Designing an antibody Fv against KaiB

The starting design was an antibody Fv, its heavy and light chains both resting on the circadian clock protein KaiB from Acuticoccus. Every structure and binding outcome here was computed, not measured.

Target: MIFRLSLYISGESARSYAAIRHIQAIARSHLTDRHELEFIDVLKDPERAERAKIMATPTLVREFPGPRKKIMGEFGDHNAVIQALEIEIYN

Starting design: VH: QVQLVQSGAEVKKPGSSVKVSCKASGGSSSSSGYEDSWVRQAPGQGLEWMGGIALTLGFTNYAQKFQGRVTITADESTSTAYMELSSLRSEDTAVYYCARSEDGYGFDVWGQGTTVTVSS VL: DIQMTQSPSSVSTSVGDRVTITCRASQDVYRFLAWYQQKPGKAPKLLIYDAKNLYSGVPSRFSGSGSGTDFTLTISTLQPEDFATYYCQQDYIRTWTFGGGTKVDIK

Predicted starting complex, target first:
């Protein structure tokens, strides 16, 4: 099963890089070879963020498997993210 | 496996510029993209990160020490990254490496290095 | 910028010895700490990513530990090919920074 994840960030900031690093680490540790991860800069693509109803950044979206789930935050608590995305259920 | 091949050694005069290329070949299996960085090493010294380009996001970032003198670019049609360093000084004499991070694994692929010598 | 302080700067040791190298970050970098090996005239090679994970093809005598600000690279039983310079690097946030290096030489 391939997880599709989208991480929405605002520009080139320490907060954006931190979020990217945390989500990349989760993907490496729990989704090895079974994920697609995309980063969206809402400053460069505001219409995409609007269509996805992104209210704050950083926001992580599980696009697949359904149903769609959104998680806002800093993502430093990897276990909380793993539980919220239900990663271990779809092993 | 991605391989990075750099342009050849250069001898430059103070005040001039140098542009080093880094051509990627081979397949990539990146799931979230990659970033190309430039790291230099003066003789007998340690590694120094100069800057990088995150091609997926279009972010270009430079170490403060090099801000205003370094320009990092990429040509996706030729799979080649470039680093240009201007206003060269003798202390810029170093080996310049390109390095790639795929999916955030640190710098898991390195070029062979390009020696730049700045002398009068 | 996040400063990386690496110690010792050098160590003289013998084949078969245990070698321990430490690295301290000026602020929390979580587990986003990599270790590299470099031999003279060669590009660095990635040994450890995410503080503790061996990169593909790296011998199991190498191990990493730590999180936050304090990190350690250990070579459990030094081999002749392990005489090299070792660098830590934080890759949490830009600007990515290297430690000053540790040269491991034969005694």
């Amino acid at each position: 099963m391939i997880f599709r994840l989208s991480l929405y960030i605002s520009g080139e900031s320490a907060r954006s890089y931190a979020a990217i690093r945390h989500i990349q680490a989760i993907a490496r540790s729990h989704l090895t070879d079974r994920h697609e991860l995309e980063f969206i800069d809402v400053l460069k693509d505001p219409e995409r963020a609007e269509r996805a109803k992104i209210m704050a950044t950083p926001t992580l979206v599980r696009e697949f498997p359904g149903p769609r789930k959104k998680i806002m935050g800093e993502f430093g608590d990897h276990n909380a993210v793993i539980q919220a995305l239900e990663i271990e259920i779809y092993n | 496996q991605v391989q990075l091949v750099q342009s050849g050694a250069e001898v430059k005069k103070p005040g001039s510029s140098v542009k080093v290329s880094c051509k990627a070949s081979g397949g990539s299996s990146s799931s979230s993209g990659y970033e190309d960085s430039w790291v230099r090493q003066a003789p007998g010294q340690g590694l120094e990160w100069m800057g990088g380009i995150a091609l997926t996001l279009g972010f270009t970032n430079y170490a403060q020490k090099f801000q205003g003198r370094v320009t990092i670019t990429a040509d996706e049609s030729t799979s080649t990254a470039y680093m240009e360093l201007s206003s060269l000084r003798s202390e810029d004499t170093a080996v310049y490496y390109c390095a790639r991070s795929e999916d955030g694994y640190g710098f898991d692929v390195w070029g062979q290095g390009t020696t730049v010598t700045v002398s009068s | 910028d996040i400063q990386m302080t690496q110690s010792p700067s050098s160590v003289s040791t013998s084949v078969g010895d245990r070698v321990t190298i430490t690295c301290r970050a000026s602020q929390d970098v979580y587990r986003f700490l990599a270790w590299y090996q470099q031999k003279p005239g060669k590009a660095p090679k990635l040994l450890i990513y995410d503080a503790k994970n061996l990169y593909s093809g790296v011998p199991s005598r190498f191990s990493g530990s730590g999180s936050g600000t304090d990190f350690t690279l250990t070579i459990s039983t030094l081999q002749p090919e392990d005489f090299a310079t070792y660098y830590c690097q934080q890759d949490y946030i830009r600007t990515w920074t290297f430690g000053g290096g540790t040269k491991v030489d034969i005694k």

Numbering runs sequentially along each chain. The light-chain loops lay along the target helix bearing Tyr17, Ala18, Arg21, His22 and Ala25, while heavy-chain CDR-H3 and light-chain Asp50 met target Arg28. CDR-H1 and CDR-H2 covered the neighbouring target strands around Ile9, Leu37 and Phe39. This design was our first reference.

1. The first round tried light-chain Tyr30→Asp + Arg94→Ala, at residues resting on target His22 and Tyr17, respectively. The modelled complex seemed more tightly bound, and this became the reference. Both smaller side chains kept those contacts. Target Arg21 switched its salt bridge from light-chain Asp91 to heavy-chain Glu35 and lost a hydrogen bond to heavy-chain Gly104. The contacts did not clearly explain the gain.

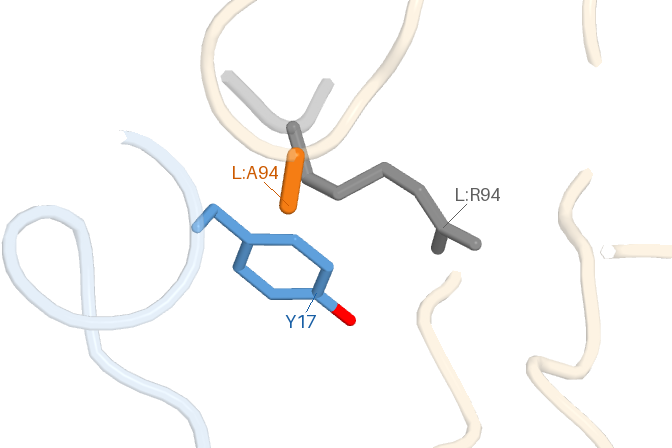
Light-chain Arg94→Ala beside target Tyr17, with the old side chain gray, the new one orange and target residues blue. Each close-up shows one of several predicted models, with close polar atoms joined by dashes; the text goes by what most predictions agree on, which may be fewer bonds.

2. Next came heavy-chain Leu57→Glu + Gly58→Ser. The leucine lay against target Ile9 and Phe39, its backbone hydrogen-bonded to Lys44, which the glycine grazed. This binder was predicted to stick far worse than the reference. Glu57 kept only target Phe39, and Ser58 brushed Glu12. A charge probably suited this hydrophobic patch poorly.

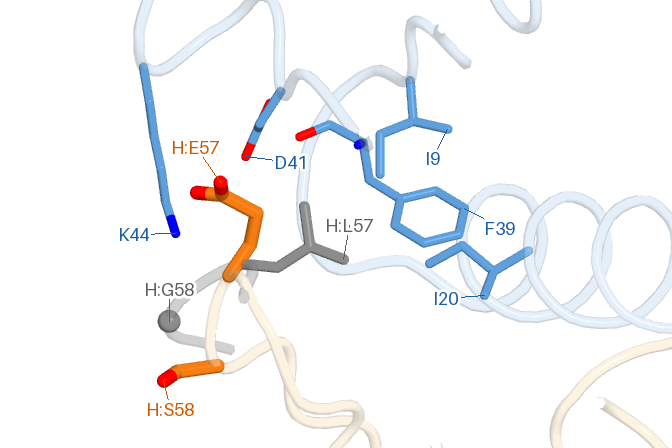
Heavy-chain Leu57→Glu + Gly58→Ser with target Ile9, Ile20, Phe39, Asp41 and Lys44.

3. Heavy-chain Ser32→Glu + Phe59→Tyr changed a serine touching target Gln24 and Leu37, and a ring nestled among Ile9, Gly11, Glu12, Tyr17 and Asp41. The pair disfavored predicted binding. Tyr59 hydrogen-bonded to target Asp41 but left Ile9, Gly11 and Tyr17. Glu32 only skimmed the strand, near target Glu36 and Glu38, and heavy-chain Ser31 lost its hold. Charge repulsion and a displaced ring may both have contributed.

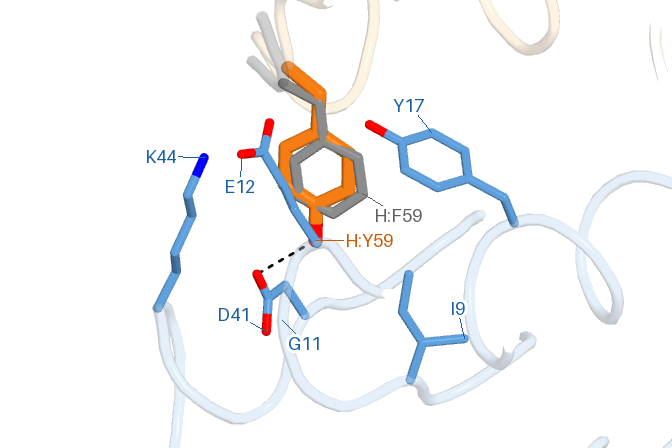
Heavy-chain Phe59→Tyr with target Ile9, Gly11, Glu12, Tyr17, Asp41 and Lys44.

4. We then looked at heavy-chain Ser31→Thr + Thr60→Ile. The serine touched target His35, and the old residues made backbone hydrogen bonds to Leu37 and Glu12, respectively. The predicted call was essentially no change, so the reference stayed. Both backbone bonds survived, probably explaining the tolerance. Thr31 hydrogen-bonded to target His35, and Arg21 returned to its original partners.

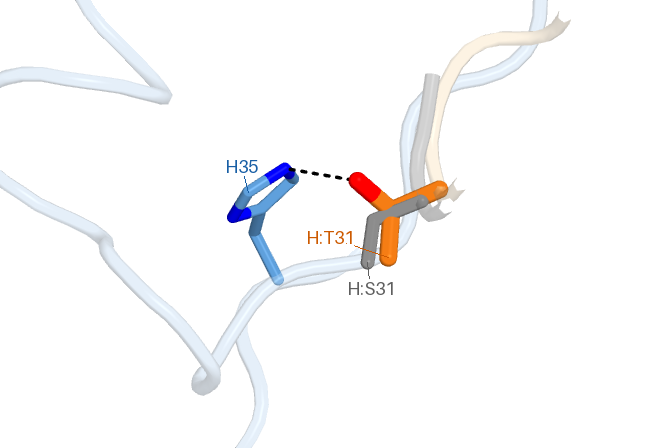
Heavy-chain Ser31→Thr beside target His35.

5. Heavy-chain Glu35→Gln + light-chain Tyr92→Arg replaced the acid paired with target Arg21 and a ring covering Ala18, Arg21 and His22, hydrogen-bonded to the last. The predicted interface became far weaker. The binder could not be placed reliably, so contacts offered no explanation. Removing an acid and adding a positive charge near target Arg21 was plausibly unfavorable.

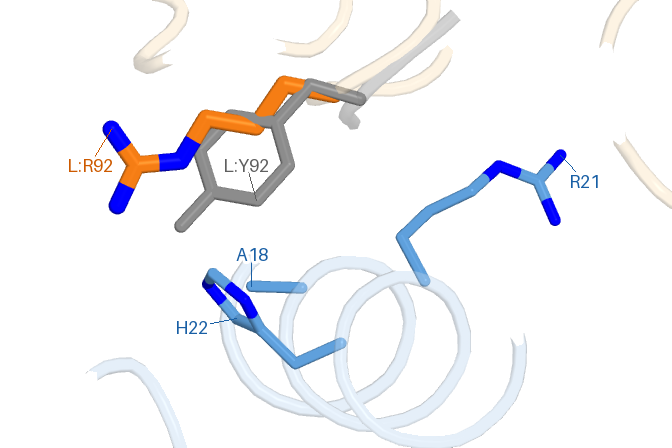
Light-chain Tyr92→Arg, laid onto the earlier design's pose, with target Ala18, Arg21 and His22.

6. This round paired heavy-chain Gly58→Leu, beside target Lys44, with light-chain Tyr92→Arg, again at the ring on the helix. With these mutations, predicted binding went far down. The binder shifted: Arg92 reached toward target Gly76, leaving Ala18 and Arg21, while Leu58 brushed Glu12. Losing the ring probably mattered, although both replacements of heavy-chain Gly58 had now accompanied large losses too.

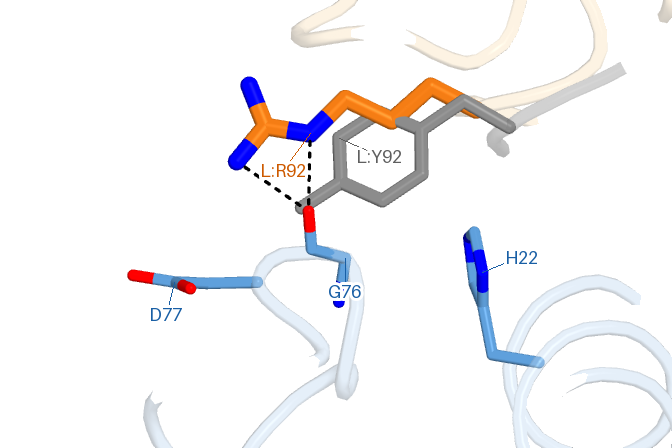
Light-chain Tyr92→Arg, with the old binder laid onto the new pose, near target His22, Gly76 and Asp77.

7. Heavy-chain Asp103→Thr + light-chain Asp50→Gln altered partners of target Arg28, held by a backbone hydrogen bond and a salt bridge, respectively. The modelled complex seemed far more loosely bound. Thr103 hardly reached the arginine, Gln50 made no lasting contact, and heavy-chain Gly104 lost its bond there too. Target Arg28 apparently needed negative charge nearby.

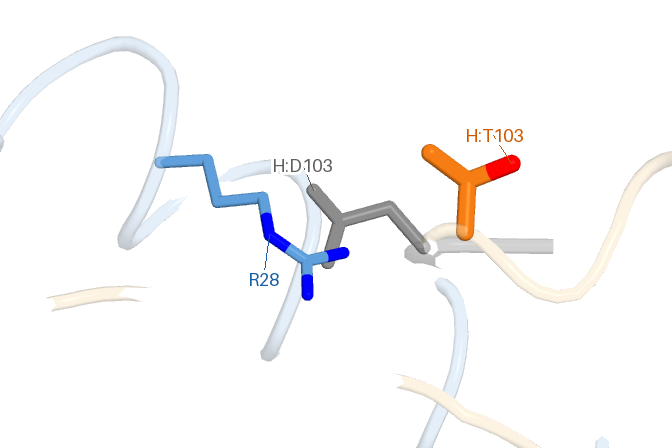
Heavy-chain Asp103→Thr, with the old binder laid onto the new pose, beside target Arg28.

8. In heavy-chain Gly104→Ile + light-chain Tyr49→Phe, the glycine had bonded through its backbone to target Arg28, which the framework tyrosine grazed. This binder was predicted to stick far worse than the reference. No dependable pose emerged. A branched side chain may have crowded the loop, but that was only a guess.

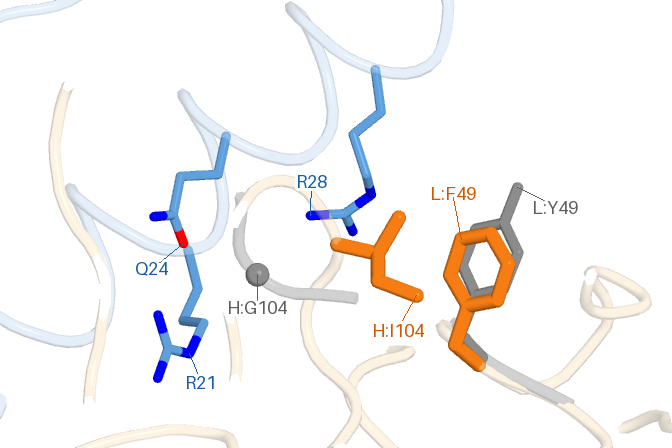
Heavy-chain Gly104→Ile + light-chain Tyr49→Phe, laid onto the earlier design's pose, with target Arg21, Gln24 and Arg28.

9. Heavy-chain Tyr105→His + light-chain Arg31→Thr exchanged a ring lying on target Arg28 and an arginine that leaned on and hydrogen-bonded to His78. These mutations disfavored computed binding. His105 still met target Arg28, but Thr31 had no stable partner, probably being too short to reach His78.

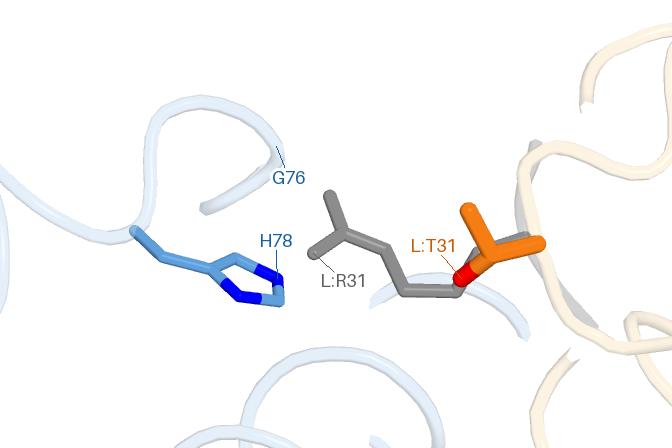
Light-chain Arg31→Thr with target Gly76 and His78.

10. We revisited those partners of target Arg28 and His78 with heavy-chain Tyr105→Pro + light-chain Arg31→Pro. The predicted call was sharply reduced binding. Pro105 stayed against target Arg28, but the His78 contact vanished again, and heavy-chain Ser31 left the strand. Proline's restricted backbone may have distorted the loops as well.

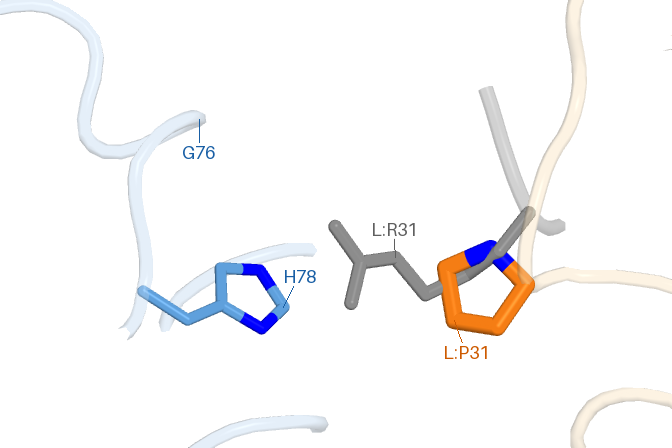
Light-chain Arg31→Pro with target Gly76 and His78.

11. Heavy-chain Phe59→Asn + light-chain Phe32→Leu replaced the ring beside target Ile9 and Tyr17 and another spanning Arg21, His22 and Ala25. The predicted interface became much weaker. The binder's placement was uncertain, perhaps because both chains had given up a broad aromatic surface.

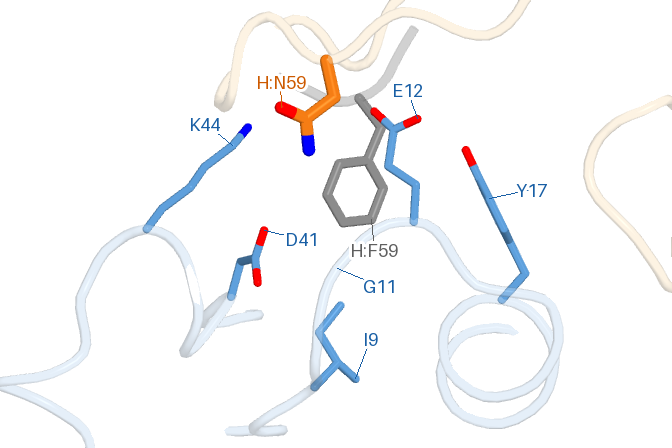
Heavy-chain Phe59→Asn, laid onto the earlier design's pose, with target Ile9, Gly11, Glu12, Tyr17, Asp41 and Lys44.

12. Light-chain Asp30→Asn + Tyr92→Asn changed neighbours of target His22, the tyrosine also covering Ala18 and Arg21. With this pair, expected binding fell steeply. The binder moved, and Asn30 merely brushed target Gly76. Asn92 hydrogen-bonded to target His22 but lost the packing, suggesting that hydrogen bonds could not substitute for the ring.

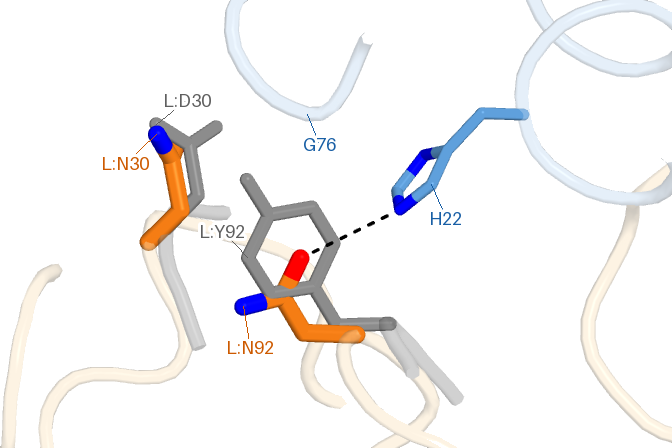
Light-chain Asp30→Asn + Tyr92→Asn, with the old binder laid onto the new pose, near target His22 and Gly76.

13. Heavy-chain Asn61→Gly + light-chain Phe32→His altered a residue just touching target Tyr17 and the ring over Arg21, His22 and Ala25. The complex seemed far more loosely bound in the prediction. No trustworthy pose was found. Histidine, smaller and more polar, may have covered the helix poorly, though glycine could also have loosened CDR-H2.

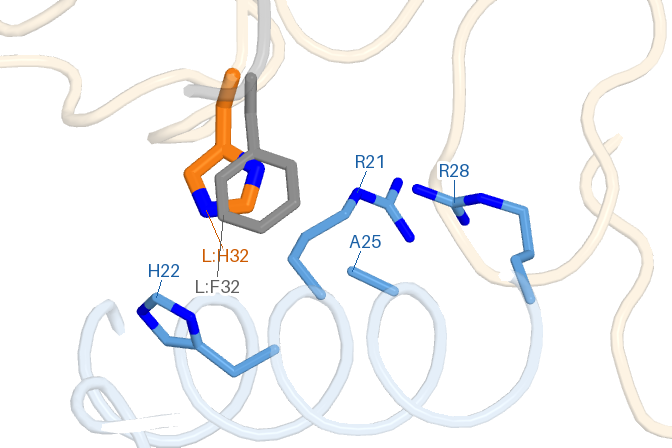
Light-chain Phe32→His, laid onto the earlier design's pose, with target Arg21, His22, Ala25 and Arg28.

14. Heavy-chain Tyr105→Met + light-chain Phe32→Leu swapped the rings on target Arg28 and on Arg21, His22 and Ala25. This binder was predicted to stick much worse than the reference. Met105 maintained its contact, whereas Leu32 left target His22 and only grazed the other two. That pointed toward the missing phenylalanine, though no round changed it alone.

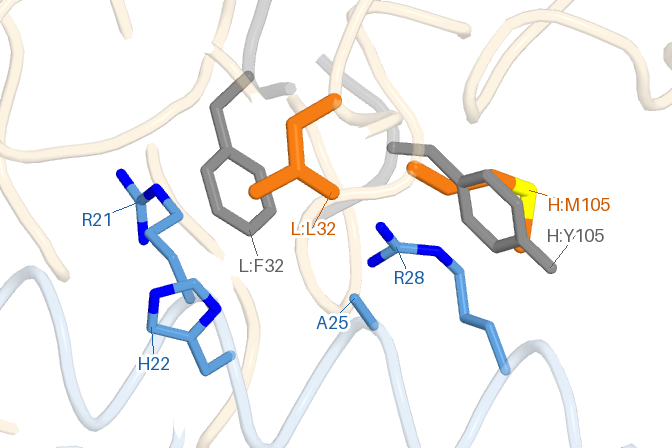
Light-chain Phe32→Leu + heavy-chain Tyr105→Met with target Arg21, His22, Ala25 and Arg28.

15. Heavy-chain Ala54→Phe + Thr60→Arg changed an alanine with no lasting target contact and a threonine whose backbone bonded to target Glu12. The pair favored predicted binding and became the reference. Phe54 settled against target Ile20 and Phe39, Arg60 preserved the backbone bond, and light-chain Tyr49 packed against Arg28. Covering more hydrophobic surface likely helped, although the mutations were not tested separately.

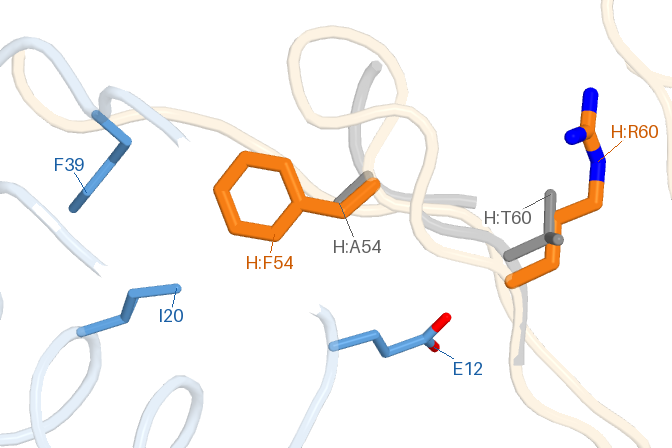
Heavy-chain Ala54→Phe + Thr60→Arg with target Glu12, Ile20 and Phe39.

The best design carried light-chain Tyr30→Asp + Arg94→Ala and heavy-chain Ala54→Phe + Thr60→Arg. It was predicted to bind far better than the start, with a confidently modelled interface.

Final design: VH: QVQLVQSGAEVKKPGSSVKVSCKASGGSSSSSGYEDSWVRQAPGQGLEWMGGIFLTLGFRNYAQKFQGRVTITADESTSTAYMELSSLRSEDTAVYYCARSEDGYGFDVWGQGTTVTVSS VL: DIQMTQSPSSVSTSVGDRVTITCRASQDVDRFLAWYQQKPGKAPKLLIYDAKNLYSGVPSRFSGSGSGTDFTLTISTLQPEDFATYYCQQDYIATWTFGGGTKVDIK

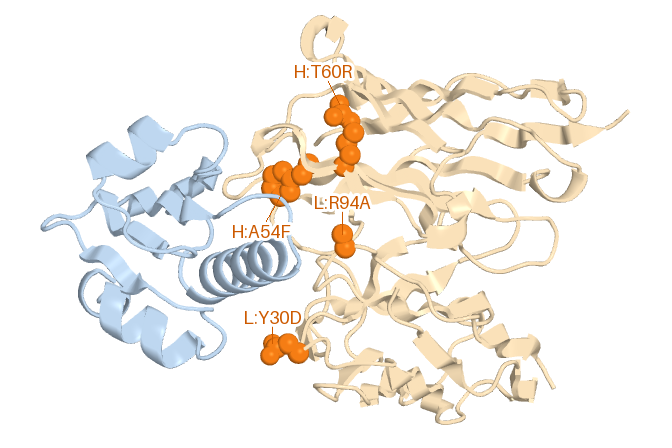
The whole final complex, with the target pale blue, the binder pale orange and side chains differing from the start as orange spheres.

So what did this target want? Mutations always came in pairs, so individual preferences remained inferences. The predictions favored hydrophobic heavy-chain Phe54, Leu57 and Phe59 over target Ile9, Ile20 and Phe39, and aromatic light-chain Phe32 and Tyr92 on the helix around His22. They favored acids near target Arg21 and Arg28, namely heavy-chain Glu35 and Asp103 and light-chain Asp50, and the long light-chain Arg31 reaching His78. Heavy-chain positions 31 and 60 tolerated changes that preserved their backbone bonds, and light-chain positions 30 and 94 did not need bulk.

The predictions argued against losing those rings or acids, putting glutamate on the hydrophobic patch or beside the acidic strand, introducing the tested prolines, and enlarging heavy-chain Gly58 or Gly104.